The starting design is a 74-residue helical minibinder that lies against its target, the ribosomal-protein-alanine acetyltransferase from Parvularcula, mainly through its second helix and the loops on either side.

Target sequence: MPHSLRTERLVLRRSVLRDADDLTVVFGDRDVAVSTKTWGHPLTREETLFRLRQWRTSDPRETFGLVMVQNGRVIGSIGLSQRLGRRWSIGYSVRKDLWGQGLTTEAVRALCAHAFRALPVNAIEADIFTDNVASQRVALKVGFRPLGDIGPGWSMTRRDNFPRLGFRLTRQDLKP

Starting binder sequence: MTREEIVKLFMRLYDRKEEMTKRSGGLFDYESFHDVMSFLGQHRKEFEAMGLKIDPDGDLDEQLAKMVAVLRKQ

Predicted complex (target, then binder):
Amino acid sequence: MPHSLRTERLVLRRSVLRDADDLTVVFGDRDVAVSTKTWGHPLTREETLFRLRQWRTSDPRETFGLVMVQNGRVIGSIGLSQRLGRRWSIGYSVRKDLWGQGLTTEAVRALCAHAFRALPVNAIEADIFTDNVASQRVALKVGFRPLGDIGPGWSMTRRDNFPRLGFRLTRQDLKP
Amino acid sequence: MTREEIVKLFMRLYDRKEEMTKRSGGLFDYESFHDVMSFLGQHRKEFEAMGLKIDPDGDLDEQLAKMVAVLRKQ
Repeated sequence: MPHSLRTERLVLRRSVLRDADDLTVVFGDRDVAVSTKTWGHPLTREETLFRLRQWRTSDPRETFGLVMVQNGRVIGSIGLSQRLGRRWSIGYSVRKDLWGQGLTTEAVRALCAHAFRALPVNAIEADIFTDNVASQRVALKVGFRPLGDIGPGWSMTRRDNFPRLGFRLTRQDLKP
Repeated sequence: MTREEIVKLFMRLYDRKEEMTKRSGGLFDYESFHDVMSFLGQHRKEFEAMGLKIDPDGDLDEQLAKMVAVLRKQ
């Protein structure tokens, strides 16, 4: 597993506990939290630390999460995990005030390219809430193909199920 | 899906959540928890017909454990 990946504007690296303050800013924004499956709202620094401790104990052959660093600041996170079986899934979030700059697309493209080159990955999937248009656009720009409605999924911020769209990327689908 | 199939799949997802927690040394596993809660919501009517309902404002993990205990006794 790579220690870090570099892109044009970002370093993608393993998280450390010192990242808790920056990540609390990222995921503490309600618009960011509600777009995720597993982050609730409101968010405390203590809850962020708990997440970081869990990320650090994960088996990197099955799950790894990276932070997105720009100009020395952690501005988001991106991670891959494989389900029992063989399908890898991707999740990604960027601090709200940095949306619309192509940073997420840049990170997702780089991580997916790395995964296809260096890991036993045939395809990567993303489950994206139907109202999370920004994440859907990122997936399409990278080359993910829509699978349509995949049934509702749990939203920790909403504390209820919410409709989801599925997306799938193969090595040939990846756009430069 | 029959009632029995729904219960069987729910129990499998819950058991996986407990296994992932054990593998991490006792840390809560958000991804497998998400799968359990997603399945409950997808089959909400069926679980409610069995008298099993989640209060979304309450302790979700505690309520899941109680649901599992009820289902295992049947």

At one end of the interface, the binder's Leu27, Phe28 and Tyr30 gather around a target helix bearing Phe50 and Gln54. Further along, the binder's His34, Met37, Ser38 and Leu60 all meet the target's Trp154, while the loop before the third helix hydrogen-bonds to the target's Arg159. All structures here, and all verdicts on whether a substitution strengthens, weakens or maintains binding, come from computation and not from measurement.

The first variant puts phenylalanine in place of Tyr30 and asparagine in place of His34, both in the binder's second helix. Tyr30 rests against the target's Thr38, Phe50, Arg51 and Gln54. His34 touches the target's Lys37, Thr38 and Trp154 and hydrogen-bonds to the Trp154 backbone. The variant is predicted to bind better than the start and becomes the current lead. Phe30 keeps the tyrosine's neighbors except Gln54, while Asn34 hydrogen-bonds to the backbone of both Lys37 and Trp154. A compact amide may bridge those two target segments more easily than a ring, though this pairing cannot apportion the credit. The binder's Ser38 also loses a backbone hydrogen bond to the target's Asn161.

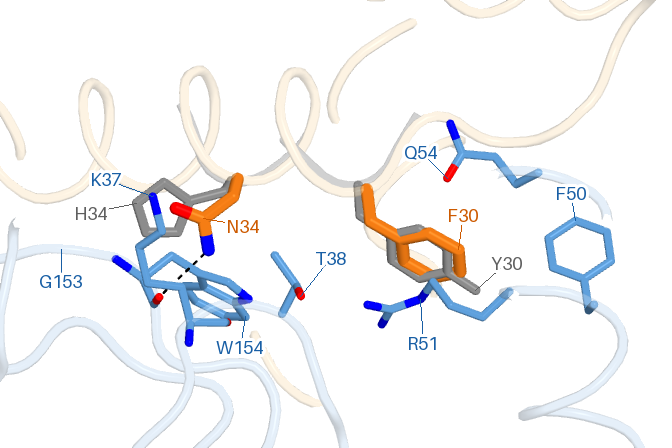
Phenylalanine in place of Tyr30 and asparagine in place of His34 near the target's Lys37, Phe50 and Trp154, with old side chains gray, new ones orange and target residues blue. Throughout, dashed lines are the polar contacts of just the one model drawn; the discussion ignores those that don't recur across predictions.

Next comes threonine in place of the binder's Ser38, a second-helix residue that touches the target's Gly153 and hydrogen-bonds to the Trp154 backbone. This scores above the current lead and is carried forward. Threonine retains both interactions, and the backbone hydrogen bond to the target's Asn161 returns. It still offers a hydroxyl, and its added methyl group probably helps it sit more snugly against this loop.

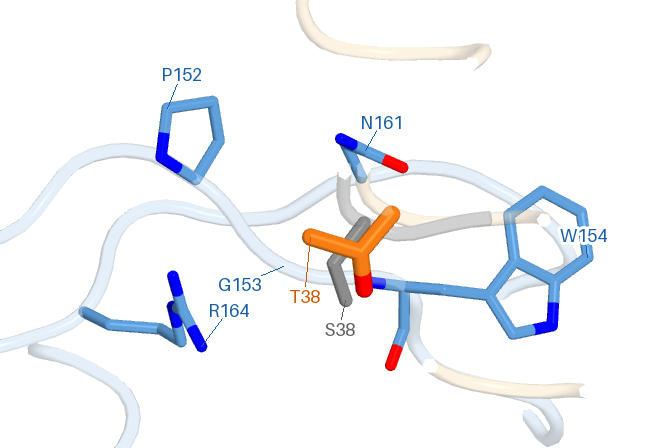
Threonine in place of the binder's Ser38, beside the target's Gly153, Trp154 and Asn161.

Another variant has arginine in place of Met20, in the binder's first helix, and leucine in place of Phe28, in the following loop. Met20 has no lasting contact with the target, and Phe28 leans on the target's Phe50. The result is a better predicted binder, so both substitutions join the current lead. Arg20 lies against the target's Glu62 and hydrogen-bonds to Ser81 and the Gln82 backbone, whereas Leu28 only grazes Phe50 and Gln54. The binder's Arg16 now reaches the backbone of the target's Gln82 and Arg83, and the binder's Ser24 bonds to Gln54 as its Asp29 lets go. Recruiting the first helix is a plausible explanation, although neither substitution is tested alone.

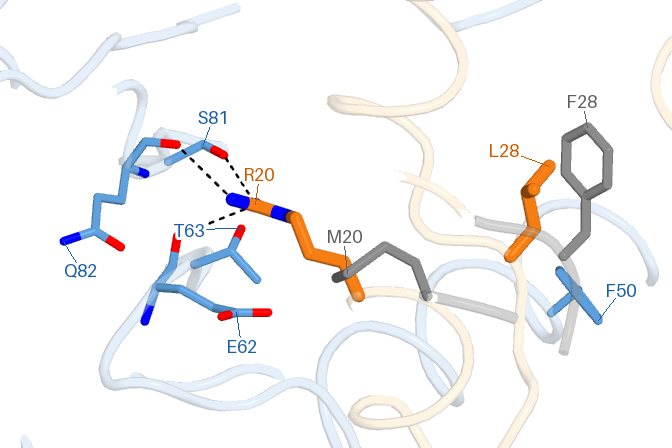
Arginine in place of Met20 and leucine in place of Phe28, with the target's Phe50, Glu62, Ser81 and Gln82.

Phenylalanine in place of Leu27 is then paired with arginine in place of Leu60. The binder's Leu27 sits against the target's Phe50, Arg53 and Gln54, and its Leu60, in the third helix, against Trp154 and Met156. The pair is predicted to be harmful, and the current lead stands. Phe27 keeps the leucine's partners and adds the target's Thr57, but Arg60 retains only Trp154. Putting a charge on a hydrophobic patch may be the cost, or the larger ring may fit less well despite its reach.

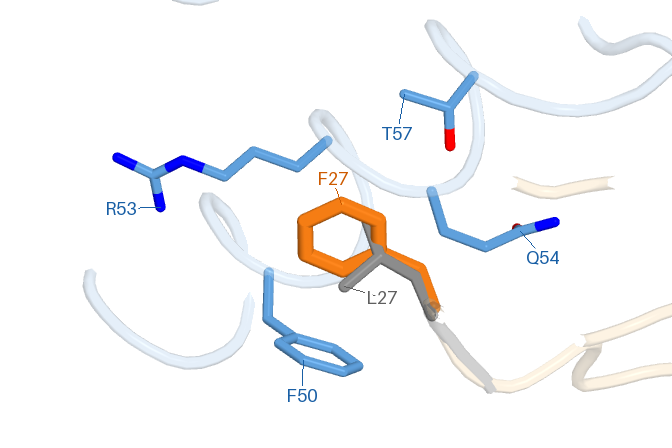
Phenylalanine in place of Leu27, among the target's Phe50, Arg53, Gln54 and Thr57.

Two charged binder residues change together with lysine in place of Arg23 and asparagine in place of Asp57. Arg23, in the first helix, forms a salt bridge with the target's Glu62, and Asp57, in a loop, forms one with the target's Arg159. Predicted binding is about the same, and neither substitution is adopted. Lys23 preserves its salt bridge, while Asn57 makes only fleeting contact with Arg159. Unless the effects cancel, either positive side chain serves at 23 and the charge at 57 matters little.

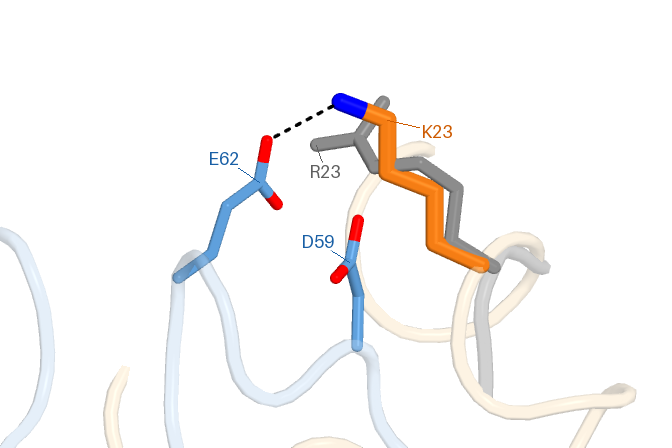
Lysine in place of Arg23, next to the target's Asp59 and Glu62.

The following variant carries glutamate in place of Arg12 and valine in place of Pro56. The binder's Arg12, in the first helix, has no regular target partner, while its Pro56 touches the target's Arg159 and bonds to it through the backbone. The combination is predicted to be harmless but no improvement, leaving the current lead unchanged. Glu12 also stays clear of the target. Val56 gives up the hydrogen bond but touches both Arg159 and Trp154, which may be a roughly even trade.

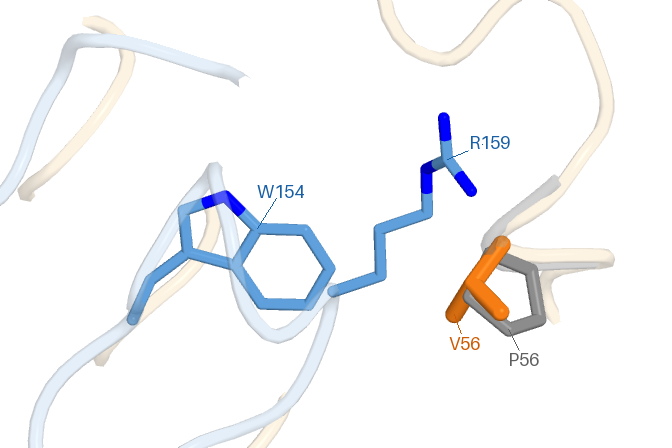
Valine in place of Pro56, with the target's Trp154 and Arg159.

Histidine in place of Asn34 restores the binder's original residue at a position that now touches the target's Lys37 and Thr38 and hydrogen-bonds to the Lys37 and Trp154 backbones. This variant scores below the current lead and is dropped. Histidine contacts all of these residues and keeps the bond to Trp154, but loses the one to Lys37. As a lone substitution, it shows that the predictions prefer asparagine here, probably because its amide links both stretches of backbone.

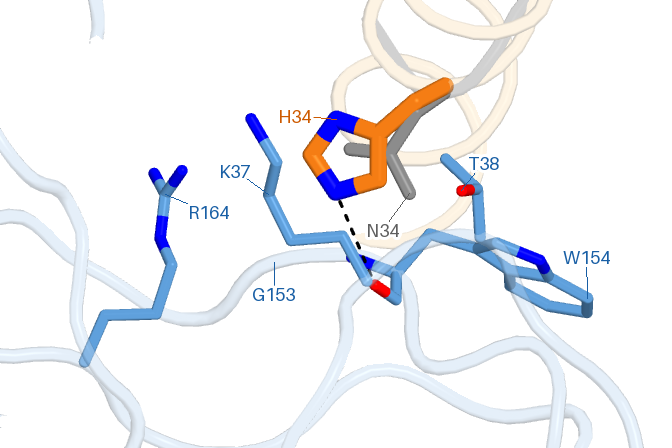
Histidine in place of Asn34, near the target's Lys37, Thr38 and Trp154.

Aspartate in place of Arg23 reverses the charge of the binder residue that pairs with the target's Glu62. It is predicted to bind worse and is not kept. Asp23 finds no stable partner, and nearby hydrogen bonds go too, from the binder's Arg16 to the target's Arg83 backbone and from its Arg20 to Ser81. A short acidic side chain facing a glutamate likely loosens this part of the first helix, which fits with lysine being tolerated.

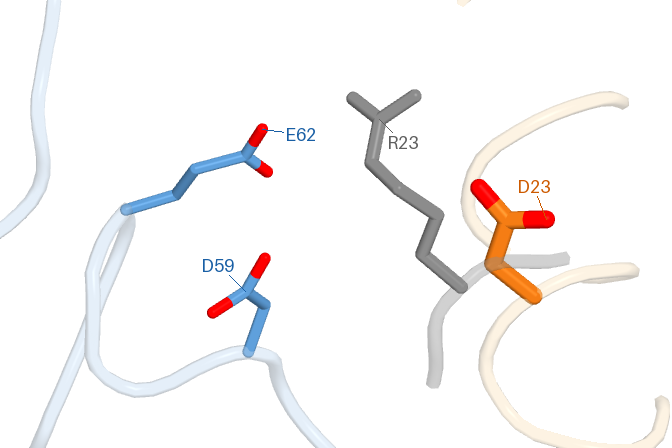
Aspartate in place of Arg23, with the target's Asp59 and Glu62.

Glutamate in place of Arg12 is now tried alone, at a binder position with no persistent target contact. The variant scores level with the current lead, which stays. Glu12 makes no contact either, so this charge reversal is presumably too far from the target to matter.

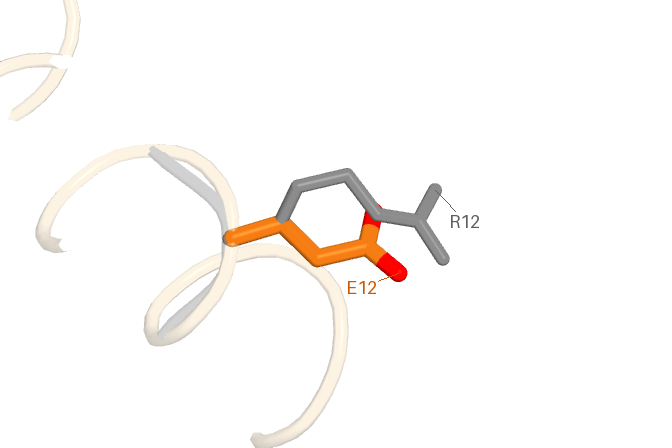
Glutamate in place of Arg12, with no target residue near enough to draw.

Lysine in place of Glu48 alters a residue in the binder's second helix that likewise does not engage the target. Predicted binding hardly moves, and the substitution is left out. Lys48 picks up no partner, suggesting that the interface is indifferent to which charge sits here.

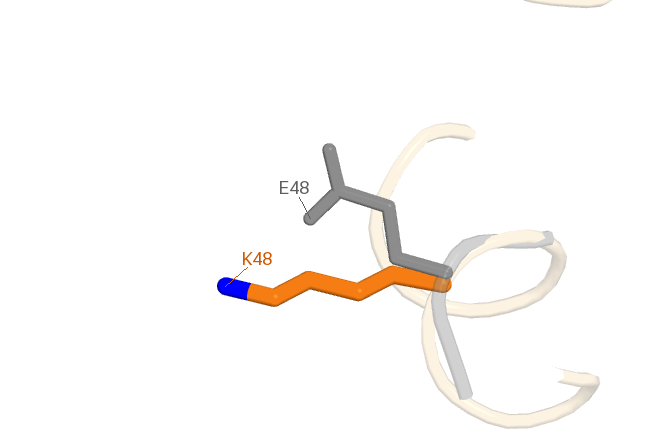
Lysine in place of Glu48, with no target residue close enough to show.

Then there is serine in place of Asp29, a binder loop residue that only brushes the target's Gln54 and Thr63. The change is predicted to be harmful, so aspartate stays. Ser29 still brushes Gln54, and the binder's Arg20 loses its hydrogen bond to the target's Ser81. The direct contacts explain little here. Aspartate may help to shape the loop or to position the first helix.

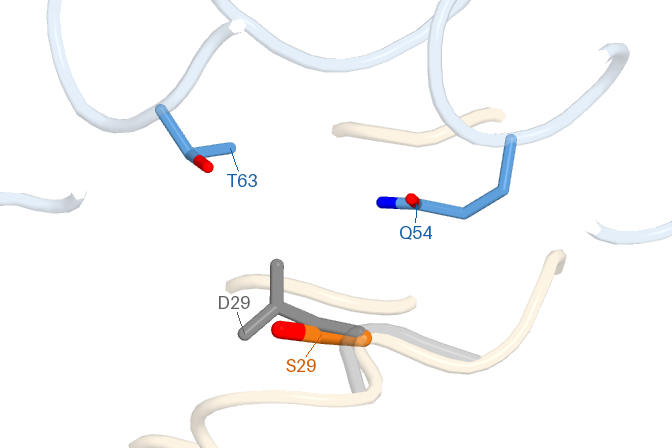
Serine in place of Asp29, near the target's Gln54 and Thr63.

One variant puts alanine in place of both Arg16 and Gly41. The binder's Arg16 hydrogen-bonds to the backbone of the target's Gln82 and Arg83, and its Gly41, in the second helix, has only marginal contact with Asn161. This is a far poorer predicted binder and is discarded. Ala16 no longer engages the target, while Ala41 meets Trp154 and Asn161. The binder also loses contacts between its Glu31, Asn34 and Gln42 and the target's Ser81, Lys37 and Pro152, respectively. Losing the arginine's hydrogen bonds, crowding the second helix with a new methyl group, or both could be responsible.

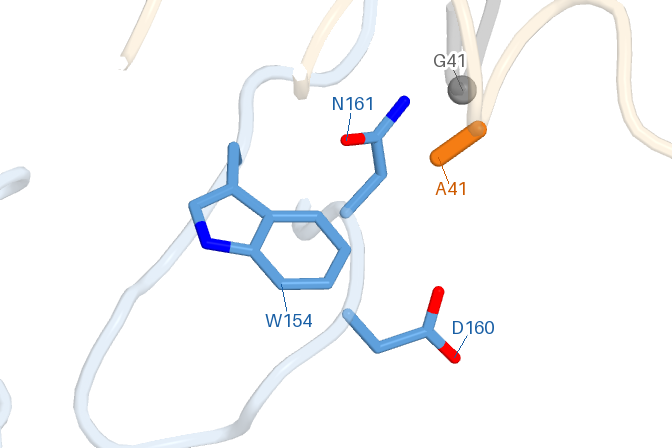
Alanine in place of Gly41, beside the target's Trp154, Asp160 and Asn161.

Threonine in place of Arg23 comes with histidine in place of Leu27. These binder positions supply the salt bridge to the target's Glu62 and the contact with its Phe50, Arg53 and Gln54. The variant scores far below the current lead and is set aside. Thr23 has no consistent partner, and His27 holds on to Phe50 alone. The binder's Arg16 loses its bonds to the target's Gln82 and Arg83, and its Arg20 the bond to Ser81. The first helix appears to lose much of its grip, though the substitutions' shares cannot be separated.

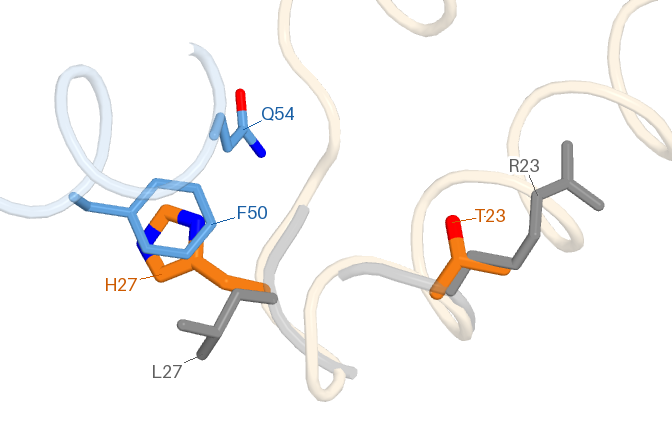
Threonine in place of Arg23 and histidine in place of Leu27, with the old binder laid onto the new pose and the target's Phe50 and Gln54 drawn.

Also in the binder's first helix, asparagine in place of Arg20 is combined with isoleucine in place of Ser24. Arg20 engages the target's Glu62, Ser81 and Gln82, while Ser24 hydrogen-bonds to Gln54 and, through its backbone, to Thr57. The pair is predicted to bind much worse and is not carried forward. Asn20 makes no lasting contact, Ile24 touches Gln54 and Thr57 without bonding to them, and the binder's Arg16 again loses its backbone partners. Asparagine is probably too short to stand in for arginine, and isoleucine has no hydroxyl to offer. Either could contribute.

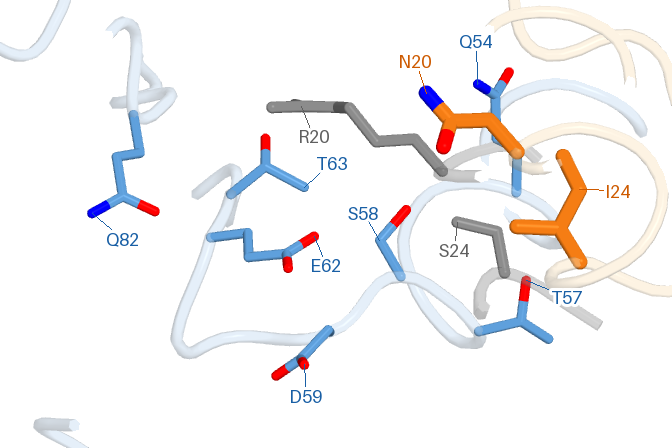
Asparagine in place of Arg20 and isoleucine in place of Ser24, with the target's Gln54, Thr57, Glu62 and Gln82.

Methionine in place of Arg23 is tested alongside phenylalanine in place of Leu28. In the current lead, the binder's Arg23 pairs with the target's Glu62, and its Leu28 skims Phe50 and Gln54. The variant is a much poorer predicted binder and is passed over. Phe28 settles against Phe50, but Met23 has no stable contact, and the hydrogen bonds from the binder's Arg16 to Gln82 and Arg83 and from its Arg20 to Ser81 disappear. Since methionine is long but uncharged, length alone seems insufficient at 23, though the returning phenylalanine may share the blame.

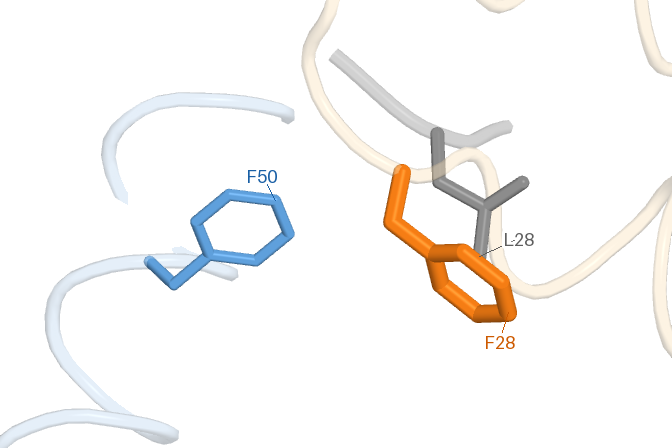
Phenylalanine in place of Leu28, against the target's Phe50.

The best design overall is therefore the current lead, with arginine in place of Met20, leucine in place of Phe28, phenylalanine in place of Tyr30, asparagine in place of His34 and threonine in place of Ser38. It is predicted to bind far better than the start, and its interface is modelled with confidence.

Final binder sequence: MTREEIVKLFMRLYDRKEERTKRSGGLLDFESFNDVMTFLGQHRKEFEAMGLKIDPDGDLDEQLAKMVAVLRKQ

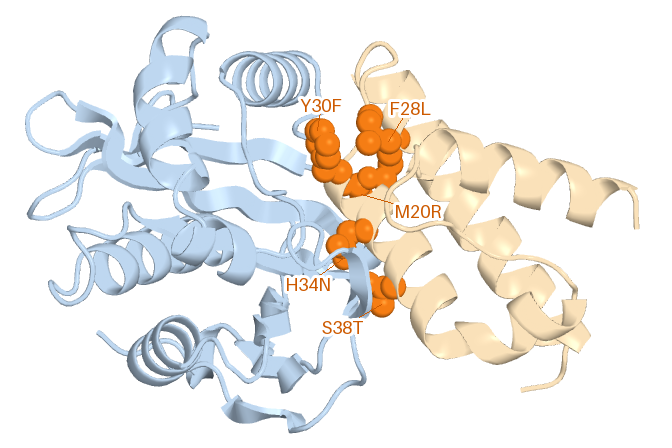
The whole final complex, with the target pale blue, the binder pale orange and the side chains that differ from the start as orange spheres.

Against this target, the predictions favor a first helix that presents long, positive side chains: arginines at binder positions 16 and 20 for the target's Ser81 to Arg83 stretch, and arginine or lysine at 23 for Glu62. Beside them, the binder's Ser24 offers a hydroxyl to Gln54, and its Leu27 and Phe30 give hydrophobic cover to Phe50. Around the target's Trp154, the favored arrangement is asparagine at binder position 34 and threonine at 38 to hydrogen-bond to the backbone, with Phe33, Met37 and Leu60 providing nonpolar contact to Trp154 and Met156. Binder positions 12 and 48 tolerate charge reversal, and 56 and 57 show some latitude.

The clearest things to avoid are aspartate at 23, histidine at 34 and serine at 29, each predicted to be harmful alone. Paired substitutions also argue, less directly, against shortening Arg16 or Arg20, neutralizing 23, losing the hydroxyl at 24, replacing the leucines at 27, 28 or 60, or adding bulk at Gly41. Above all, the predictions favor keeping the first helix's polar network intact, since every large drop comes with the loss of part of it.